Q: The target is an MxaD family protein from Actinomycetes, possibly a single domain of it, and the binder is a 90-residue minibinder.

Target sequence: MTVDIPVDASAAFVWDVVRDIYAPHKRLIPGAAVAVDQAPDARIVTFADGMKATERIVELDDDARRLVYQATEGAPLTHHLGTQVVREDDTGVYLVWTTEFAPASLQDWATSLMNELAELMKKTIDAAYASQL

Starting binder sequence: MKRKEFTLKAKLVYDPELNESFLQVKLLDEDGKPVANLVGIVDSNGKVTFLSAMIFIPGLDKEEIVDYAADFYEENNPDEFEIKVDLSVR

Folding the sequences together gives this model.
């Protein structure tokens, strides 16, 4: 599943937010995530409901502006691979968020969650960029 | 503290590869916007254990949402349901 998030910010600013892998609870999804703890090659995200997800950082590529991560604990998923890529074209700047997951029976739950978090990501990024004027 | 009415929508989804049943729950505000997203696992006795409860607005109590969803499902065992719930908002 992929969500293309149109953002009112420069590609460099959006990537600076995404690559700040220990700060998504401040810079990307504040309120939905409330804390992030660093672990070897991973981050432990605490969500507002107290759930913790361990996300292994698979790839951080500054040239491609691509982050790849994998939730290994805490989620009801048996497989998870998340990708965040910053894309810029003649129509604008996008945060492209892709999630591969199993079981497929959780499609509606995962889709709803991604859409709500994508809205929060856009709001947060747009507001932060505007405040840097 | 306020009490507000929300719509709780749920559906039961069976996964044949895992042999597991999931109760997928959305909480909607009066405008129909999702304000919480939950998933629980249902055992062979029809009991629900919630694995995740993501809340998107401040002030909601996850245990109150879980209780409404679990109690209704466990009493009726429907494949899907939609109920109005009166919840505390701080």
């Amino acid at each position: 599943m992929t969500v293309d998030i149109p953002v009112d910010a420069s590609a460099a600013f959006v990537w600076d937010v995404v690559r700040d892998i220990y700060a998504p609870h401040k810079r990307l999804i504040p309120g939905a995530a409330v804390a992030v703890d660093q672990a070897p090659d991973a981050r432990i995200v605490t969500f507002a409901d107290g759930m913790k997800a361990t996300e292994r950082i698979v790839e951080l590529d500054d040239d491609a502006r691509r982050l790849v991560y994998q939730a290994t604990e805490g989620a009801p998923l048996t497989h998870h691979l998340g990708t965040q890529v910053v894309r810029e074209d003649d129509t604008g700047v996008y945060l492209v968020w892709t999630t591969e997951f199993a079981p497929a029976s959780l499609q509606d739950w995962a889709t709803s969650l991604m859409n709500e978090l994508a809205e929060l990501m856009k709001k947060t990024i747009d507001a932060a960029y505007a405040s840097q004027l | 503290m306020k009490r507000k009415e929300f719509t709780l929508k749920a559906k039961l989804v069976y996964d044949p590869e895992l042999n597991e049943s999931f109760l997928q729950v959305k909480l909607l505000d009066e405008d129909g916007k999702p304000v919480a997203n939950l998933v629980g696992i249902v055992d062979s006795n029809g009991k629900v254990t919630f694995l995740s409860a993501m809340i998107f607005i401040p002030g909601l109590d996850k245990e109150e949402i879980v209780d409404y969803a679990a109690d209704f499902y466990e009493e009726n065992n429907p494949d899907e349901f939609e109920i109005k719930v009166d919840l505390s908002v701080r």

Where do they meet?

A: The site combines a helical stretch of the target, including Trp109, Leu113 and Glu116, with loops around Asp49, Pro76 and Ser105. The binder faces it mainly with its strands and their connecting loops. Every structure and binding outcome discussed here is a computed prediction, not a measurement.

Q: Take the best design so far as the parent sequence for each comparison. What does A53P do?

A: It underperforms in silico. The binder's Ala53, on strand 4, uses its backbone to hydrogen-bond with the target's Asp49. Proline lacks an amide hydrogen and restricts the backbone, so it may disrupt that bond or the strand itself. The mutant has no reliable predicted placement, which leaves this an inference.

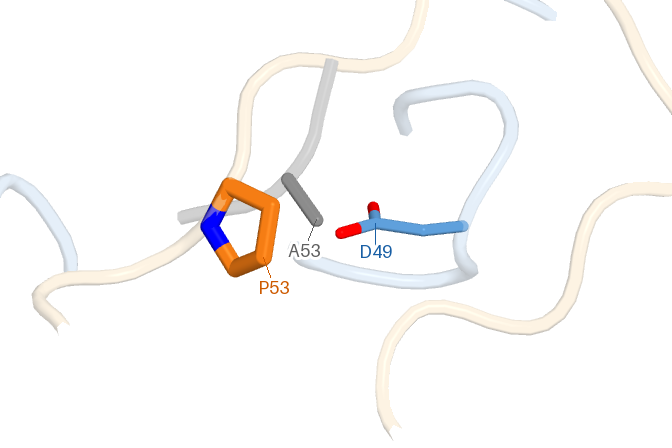
A53P is shown near the target's Asp49, with the old side chain gray, the new one orange and the target residue blue. These views use one predicted model apiece and draw its polar contacts as dashes; the text counts only contacts that most of the models share.

Q: How about N37M/F56H?

A: The calculation disfavors the pair. The binder's Asn37, on strand 3, hydrogen-bonds to the backbone of target Trp109, while its loop residue Phe56 rests against target Leu113 and Glu116. Methionine cannot replace that bond, and histidine is more polar than phenylalanine. Either could be responsible, and the new contacts are uncertain.

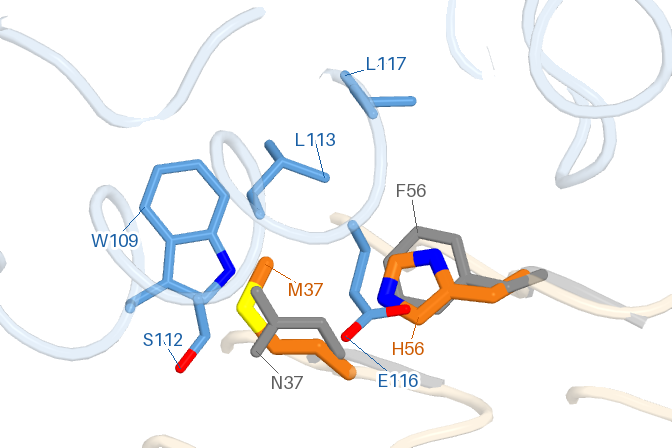
N37M/F56H is overlaid on the parent's pose beside target Trp109, Ser112, Leu113, Glu116 and Leu117.

Q: And Y14S/N37Y?

A: This mutant underperforms, with no dependable docking arrangement. Tyrosine replaces the hydrogen-bonding amide of binder Asn37 with a large, hydroxyl-tipped ring. The binder's Tyr14, on strand 1, has no lasting contact with the target but might support the fold, so neither mutation can be singled out.

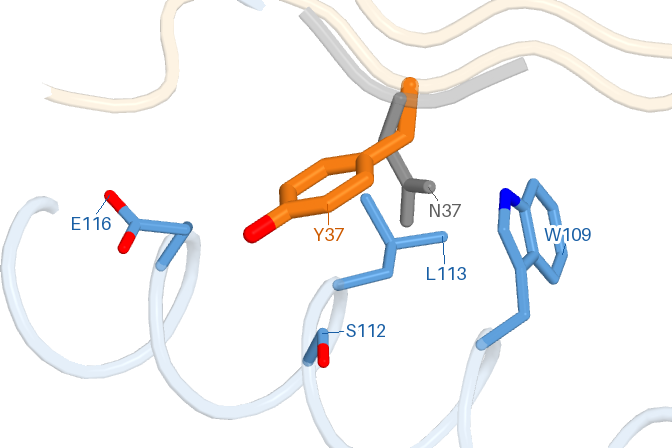
N37Y appears with target Trp109, Ser112, Leu113 and Glu116.

Q: What happens with Q24H?

A: It is disfavored. The binder's Gln24, on strand 2, hydrogen-bonds to the backbone of target Ser105 and lies against target Trp109. Histidine's position is unresolved, but its stiffer ring may be unable to serve both roles.

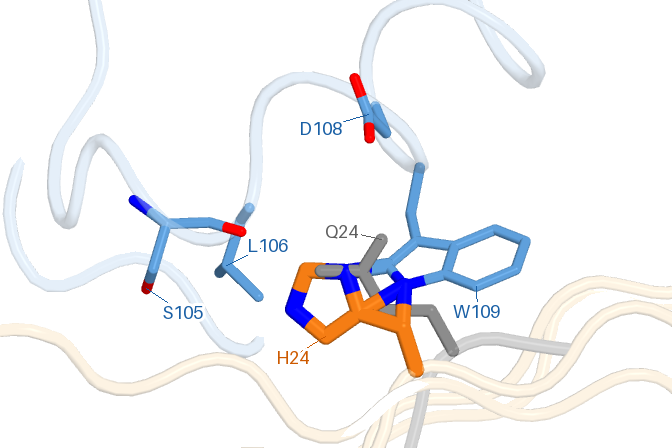
Q24H is drawn among target Ser105, Leu106, Asp108 and Trp109.

Q: How does M54I/F56L fare?

A: It underperforms the parent sequence. The binder's Met54, on strand 4, meets target Phe47 and Leu113, and its Phe56 shares that leucine. Both replacements are hydrophobic, yet no trustworthy complex emerges. Shape may matter, since isoleucine has less reach than methionine and leucine less surface than phenylalanine.

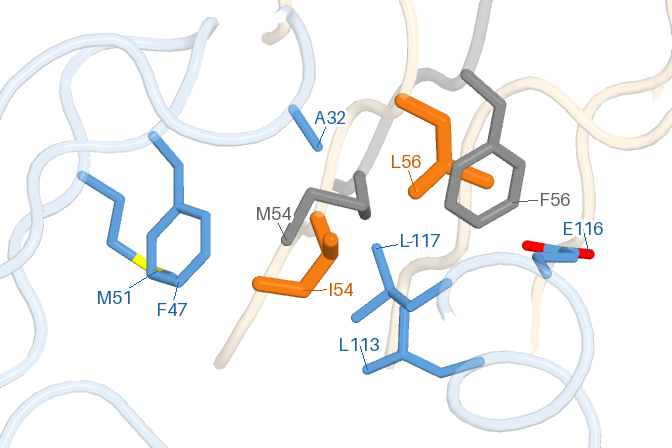
M54I/F56L is shown with target residues including Phe47, Leu113 and Glu116.

Q: What about K26M?

A: The calculation is essentially indifferent, and the mutation is not kept. The binder's Lys26, on strand 2, hydrogen-bonds to target Ser112, which methionine only grazes. Elsewhere, binder Ile55 gains contact with target Asp49, binder Lys11 stops packing against target Asp108, and binder Lys62 loses its bond to the backbone of target Asp49. These shifts may roughly cancel.

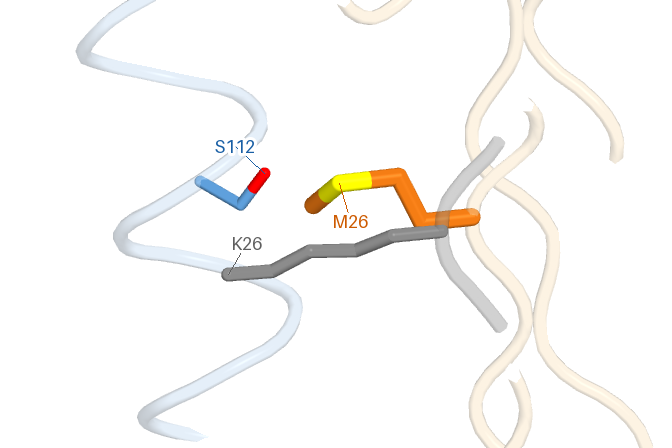
K26M is pictured beside target Ser112.

Q: What comes of V39F?

A: The mutant underperforms in silico. The binder's Val39, on strand 3, nestles against target Pro76 and Trp109. Phenylalanine may be too bulky for that space, though the mutant is too uncertainly placed to confirm a clash.

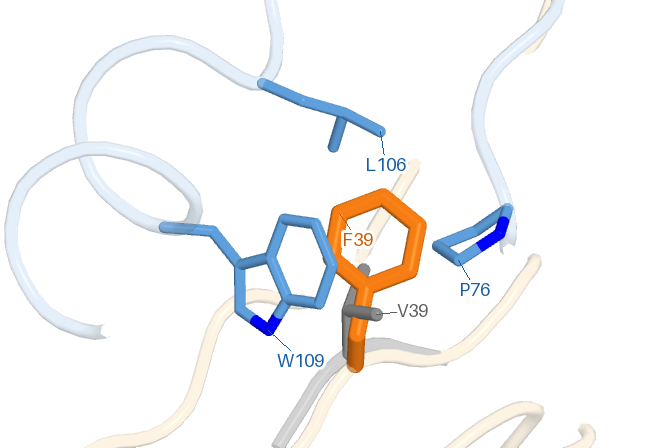
V39F is superimposed on the parent's pose with target Pro76, Leu106 and Trp109.

Q: And D15A/F56M?

A: That combination is disfavored. Alanine removes the group with which binder Asp15, on strand 1, hydrogen-bonds to target Ser105. Methionine removes the ring covering target Leu113 and Glu116. The new contacts cannot be established, and either loss could contribute.

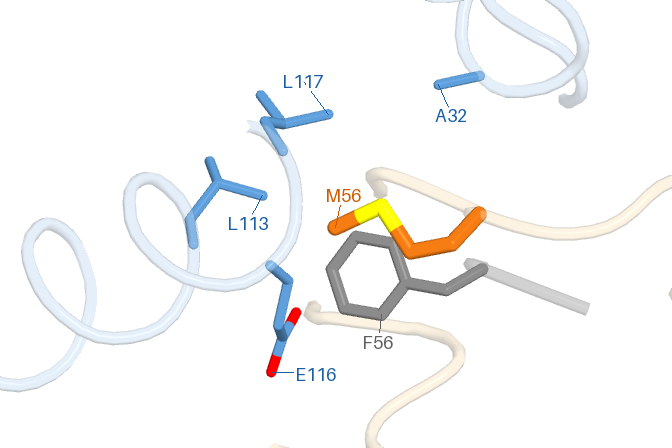
F56M appears alongside target Ala32, Leu113, Glu116 and Leu117.

Q: How does N37D compare?

A: It underperforms and yields no convincing pose. Aspartate is about the size of binder Asn37, but it is charged and cannot donate a hydrogen bond. It may forfeit the link to the backbone of target Trp109, or be repelled by the target's nearby Glu116.

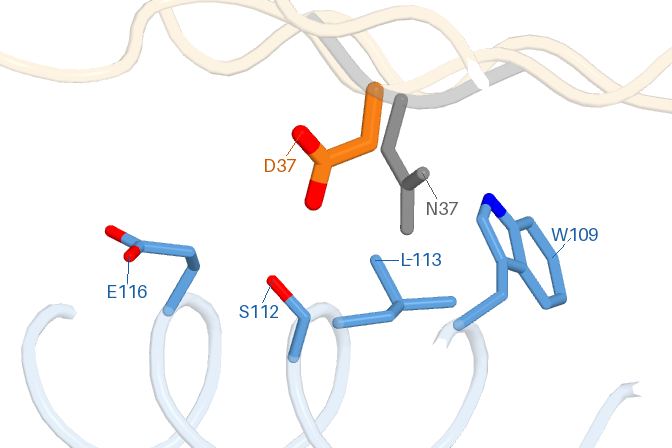
N37D is shown with target Trp109, Ser112, Leu113 and Glu116.

Q: What does P34R do?

A: The calculation disfavors it. The binder's Pro34 sits in a loop against target Glu116. Arginine could in principle pair with that glutamate, but no reliable structure supports this. The compact proline may instead be useful for holding the loop's shape.

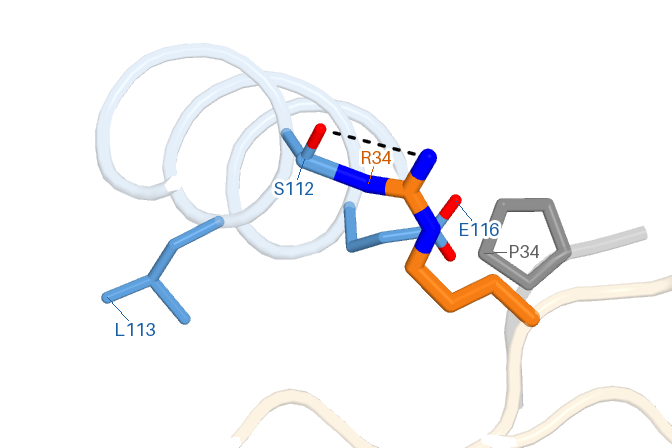
P34R is drawn near target Ser112, Leu113 and Glu116.

Q: What about D15S?

A: It underperforms in silico. Binder Asp15 both touches and hydrogen-bonds to target Ser105. Serine's contacts are unclear, but a shorter, neutral side chain may be a poorer partner for that hydroxyl. The earlier mutant containing D15A also lacks the carboxylate.

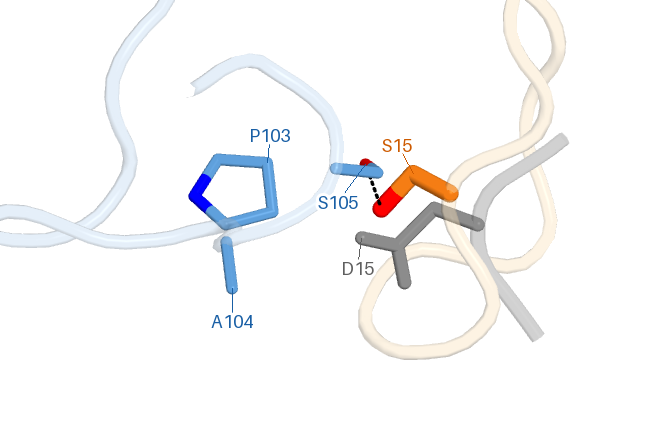
D15S is pictured with target Pro103, Ala104 and Ser105.

Q: And L18A?

A: This one is disfavored. The binder's Leu18 extends from a loop onto target Thr78 and Pro103. Alanine probably falls short of that surface, although the prediction cannot settle where the mutant sits.

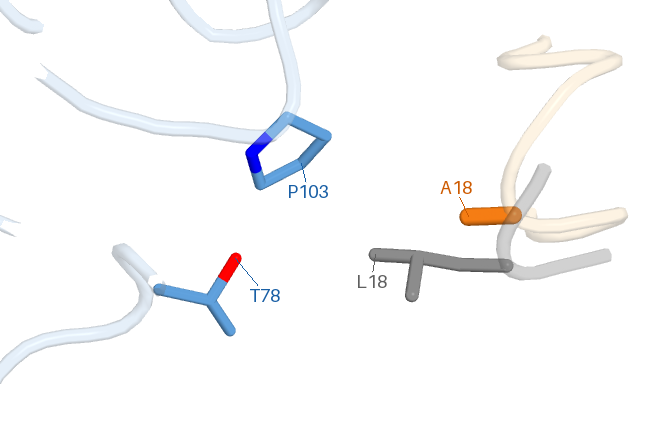
L18A appears beside target Thr78 and Pro103.

Q: How does Q24W/M54I turn out?

A: It underperforms, without a well-defined complex. Tryptophan puts a bulky ring where binder Gln24 meets target Ser105 and Trp109, and isoleucine reshapes the contact with target Phe47 and Leu113. Both mutants containing M54I are disfavored, but neither isolates it.

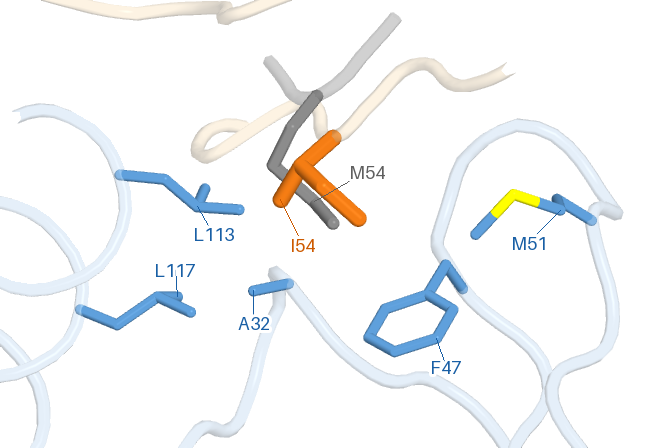
M54I is shown among target Ala32, Phe47, Met51, Leu113 and Leu117.

Q: What is the result for L18Q/F22R?

A: The pair is disfavored by the calculation. Binder Leu18 covers target Thr78 and Pro103, while binder Phe22, on strand 2, covers target Pro103 and Leu106. Polar and charged replacements plausibly suit this largely nonpolar patch poorly, though their own contacts remain undetermined.

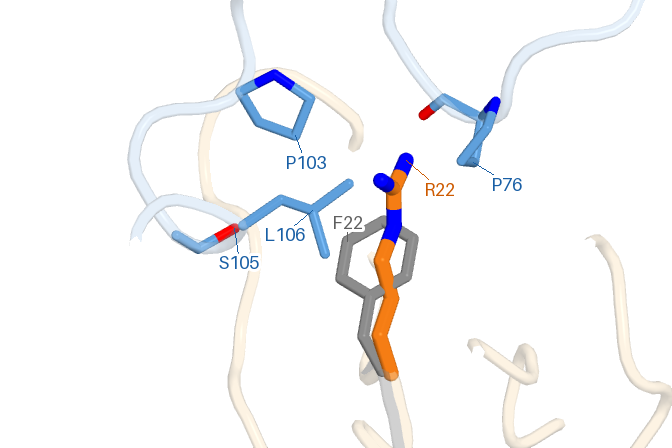
F22R is laid onto the parent's pose near target Pro76, Pro103, Ser105 and Leu106.

Q: And K33N/N37R?

A: It underperforms, and its placement is unreliable. The binder's loop residue Lys33 forms salt bridges with target Glu116 and Glu119, which neutral asparagine cannot do. Arginine puts a long, charged chain in place of binder Asn37 and its bond to target Trp109. The effects cannot be separated.

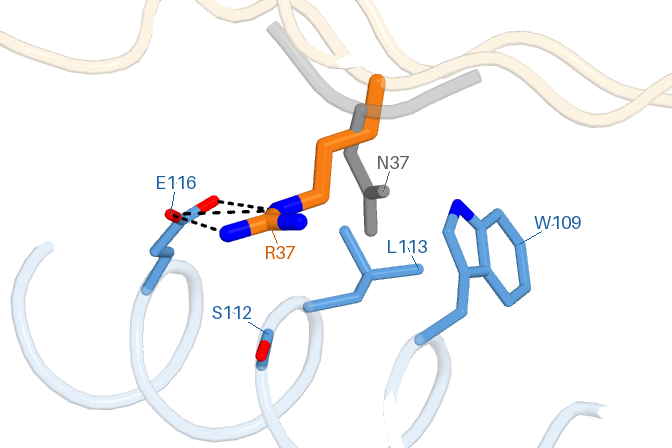
N37R is drawn with target Trp109, Ser112, Leu113 and Glu116.

Q: What happens with K11N?

A: It outperforms the starting design in silico and becomes the parent sequence. Binder Lys11, on strand 1, packs against target Asp108 and forms a salt bridge with it, whereas asparagine makes no persistent target contact.

Elsewhere, binder Asn37 now meets target Leu113, and target Asp49 gains a hydrogen bond from binder Ser52 and packing from binder Met54. Binder Phe22 leaves target Pro103, and binder Gln24 loses its bond to target Ser105. The binder may be settling differently, but the contacts do not clearly explain the gain.

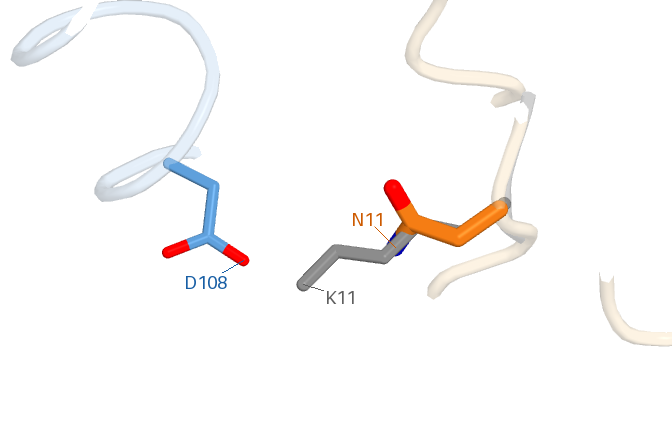
K11N is pictured near target Asp108.

Q: How does K26T do on that background?

A: It underperforms by a wide margin. In this parent sequence, binder Lys26 only brushes target Ser112, and the threonine mutant has no credible pose. So light a contact does not explain so large a drop. Since methionine is tolerated on the earlier background, a long, unbranched side chain may matter more than charge.

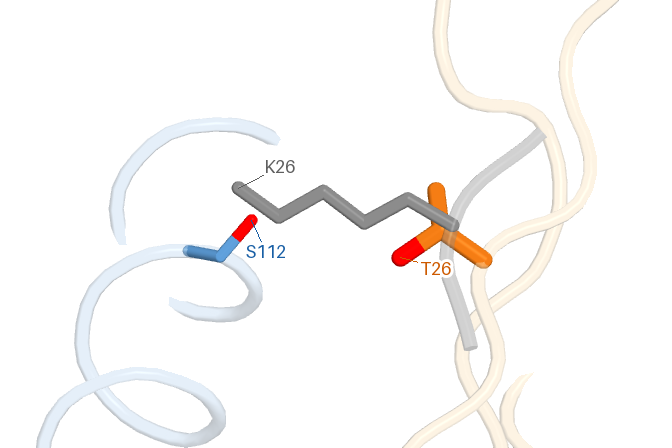
K26T appears next to target Ser112.

Q: What about N37F/I55L?

A: The calculation favors it, and both mutations join K11N in the parent sequence. Binder Phe37 gives up asparagine's hydrogen bond and spreads across target Trp109, Ser112, Leu113 and Glu116. On strand 4, binder Leu55 reaches target Ala48 and Asp49, where isoleucine has no stable contact.

The backbones of binder Val25 and Leu38 gain hydrogen bonds to target Trp109, and binder Phe22 regains target Pro103. In exchange, binder Leu18 leaves target Thr78, binder Val39 leaves target Pro76, and binder Gln24 loses a bond to the backbone of target Trp109.

A nonpolar ring plausibly suits this helix face, but neither mutation is tested alone. The similar tyrosine belongs to a disfavored mutant, a difference that could reflect its hydroxyl, the accompanying mutations or the background.

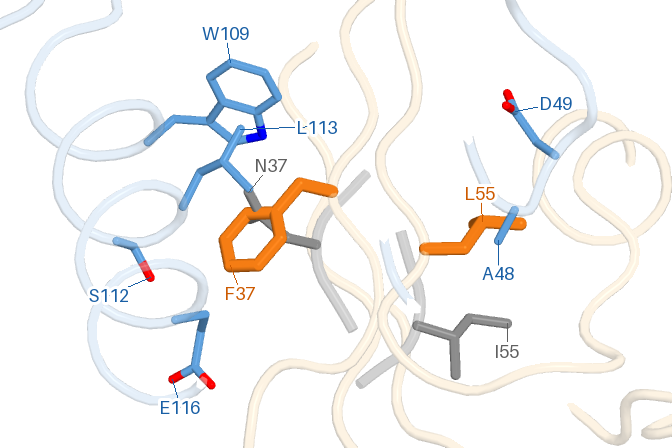
N37F/I55L is shown with target Ala48, Asp49, Trp109, Ser112, Leu113 and Glu116.

Q: And S52M?

A: It outperforms the parent sequence in silico and is kept. In that parent, binder Ser52, on strand 4, makes only glancing contact with target Pro76. Methionine lies against target Pro76, Leu77 and Trp109, suggesting that its flexible, nonpolar chain fills a hydrophobic space that serine leaves open.

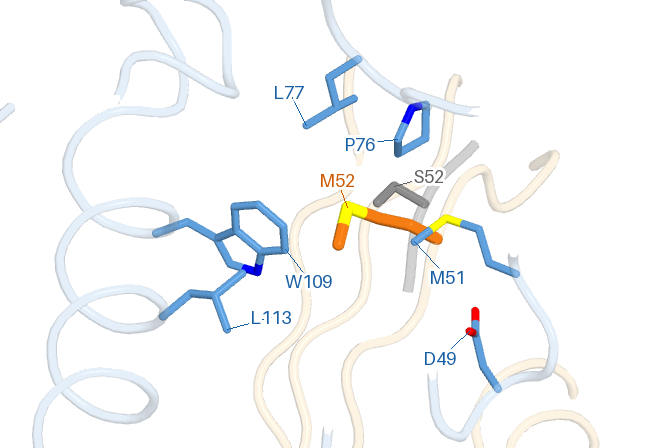
S52M is drawn with target residues including Pro76, Leu77 and Trp109.

Q: Which design comes out best overall?

A: K11N/N37F/S52M/I55L, which far outperforms the starting design in silico and has a confidently predicted interface.

Its sequence is: MKRKEFTLKANLVYDPELNESFLQVKLLDEDGKPVAFLVGIVDSNGKVTFLMAMLFIPGLDKEEIVDYAADFYEENNPDEFEIKVDLSVR

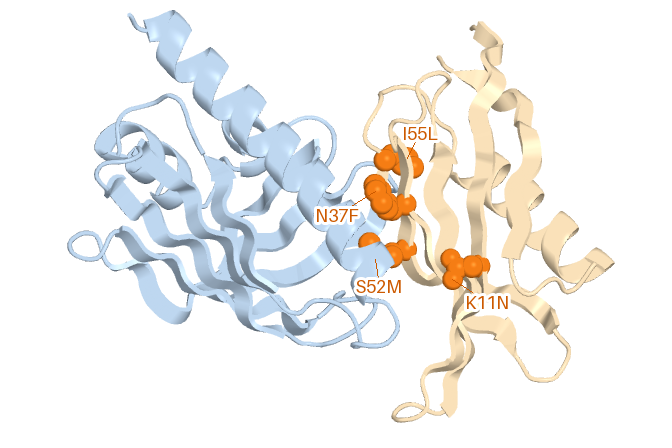
The whole final complex is shown with the target pale blue, the binder pale orange and the side chains that differ from the start as orange spheres.

Q: What does this target want from a binder?

A: The predictions favor broad nonpolar coverage around the target's Trp109 and Leu113. On the binder, that means phenylalanine at 37 and 56, flexible methionine at 52 and 54, and compact valine at 39. Binder Leu55 extends the coverage to target Ala48 and Asp49, while binder Leu18 and Phe22 cover the region around target Pro103. The choices at binder positions 22, 37, 54, 55 and 56 rest mainly on paired mutations, so they are less certain individually.

Around that core, the favored design keeps polar partners: binder Asp15 for target Ser105, binder Lys33 for target Glu116 and Glu119, and binder Lys62 and the Ala53 backbone for target Asp49. The calculation also prefers the binder's Gln24, Pro34 and a long side chain at 26. Not every salt bridge is worth keeping, as neutral asparagine is favored over lysine at binder position 11.

The predictions argue against giving the binder proline at 53, a bulky ring at 39, a negative charge at 37, histidine at 24, arginine at 34, or shorter side chains at 15, 18 and 26.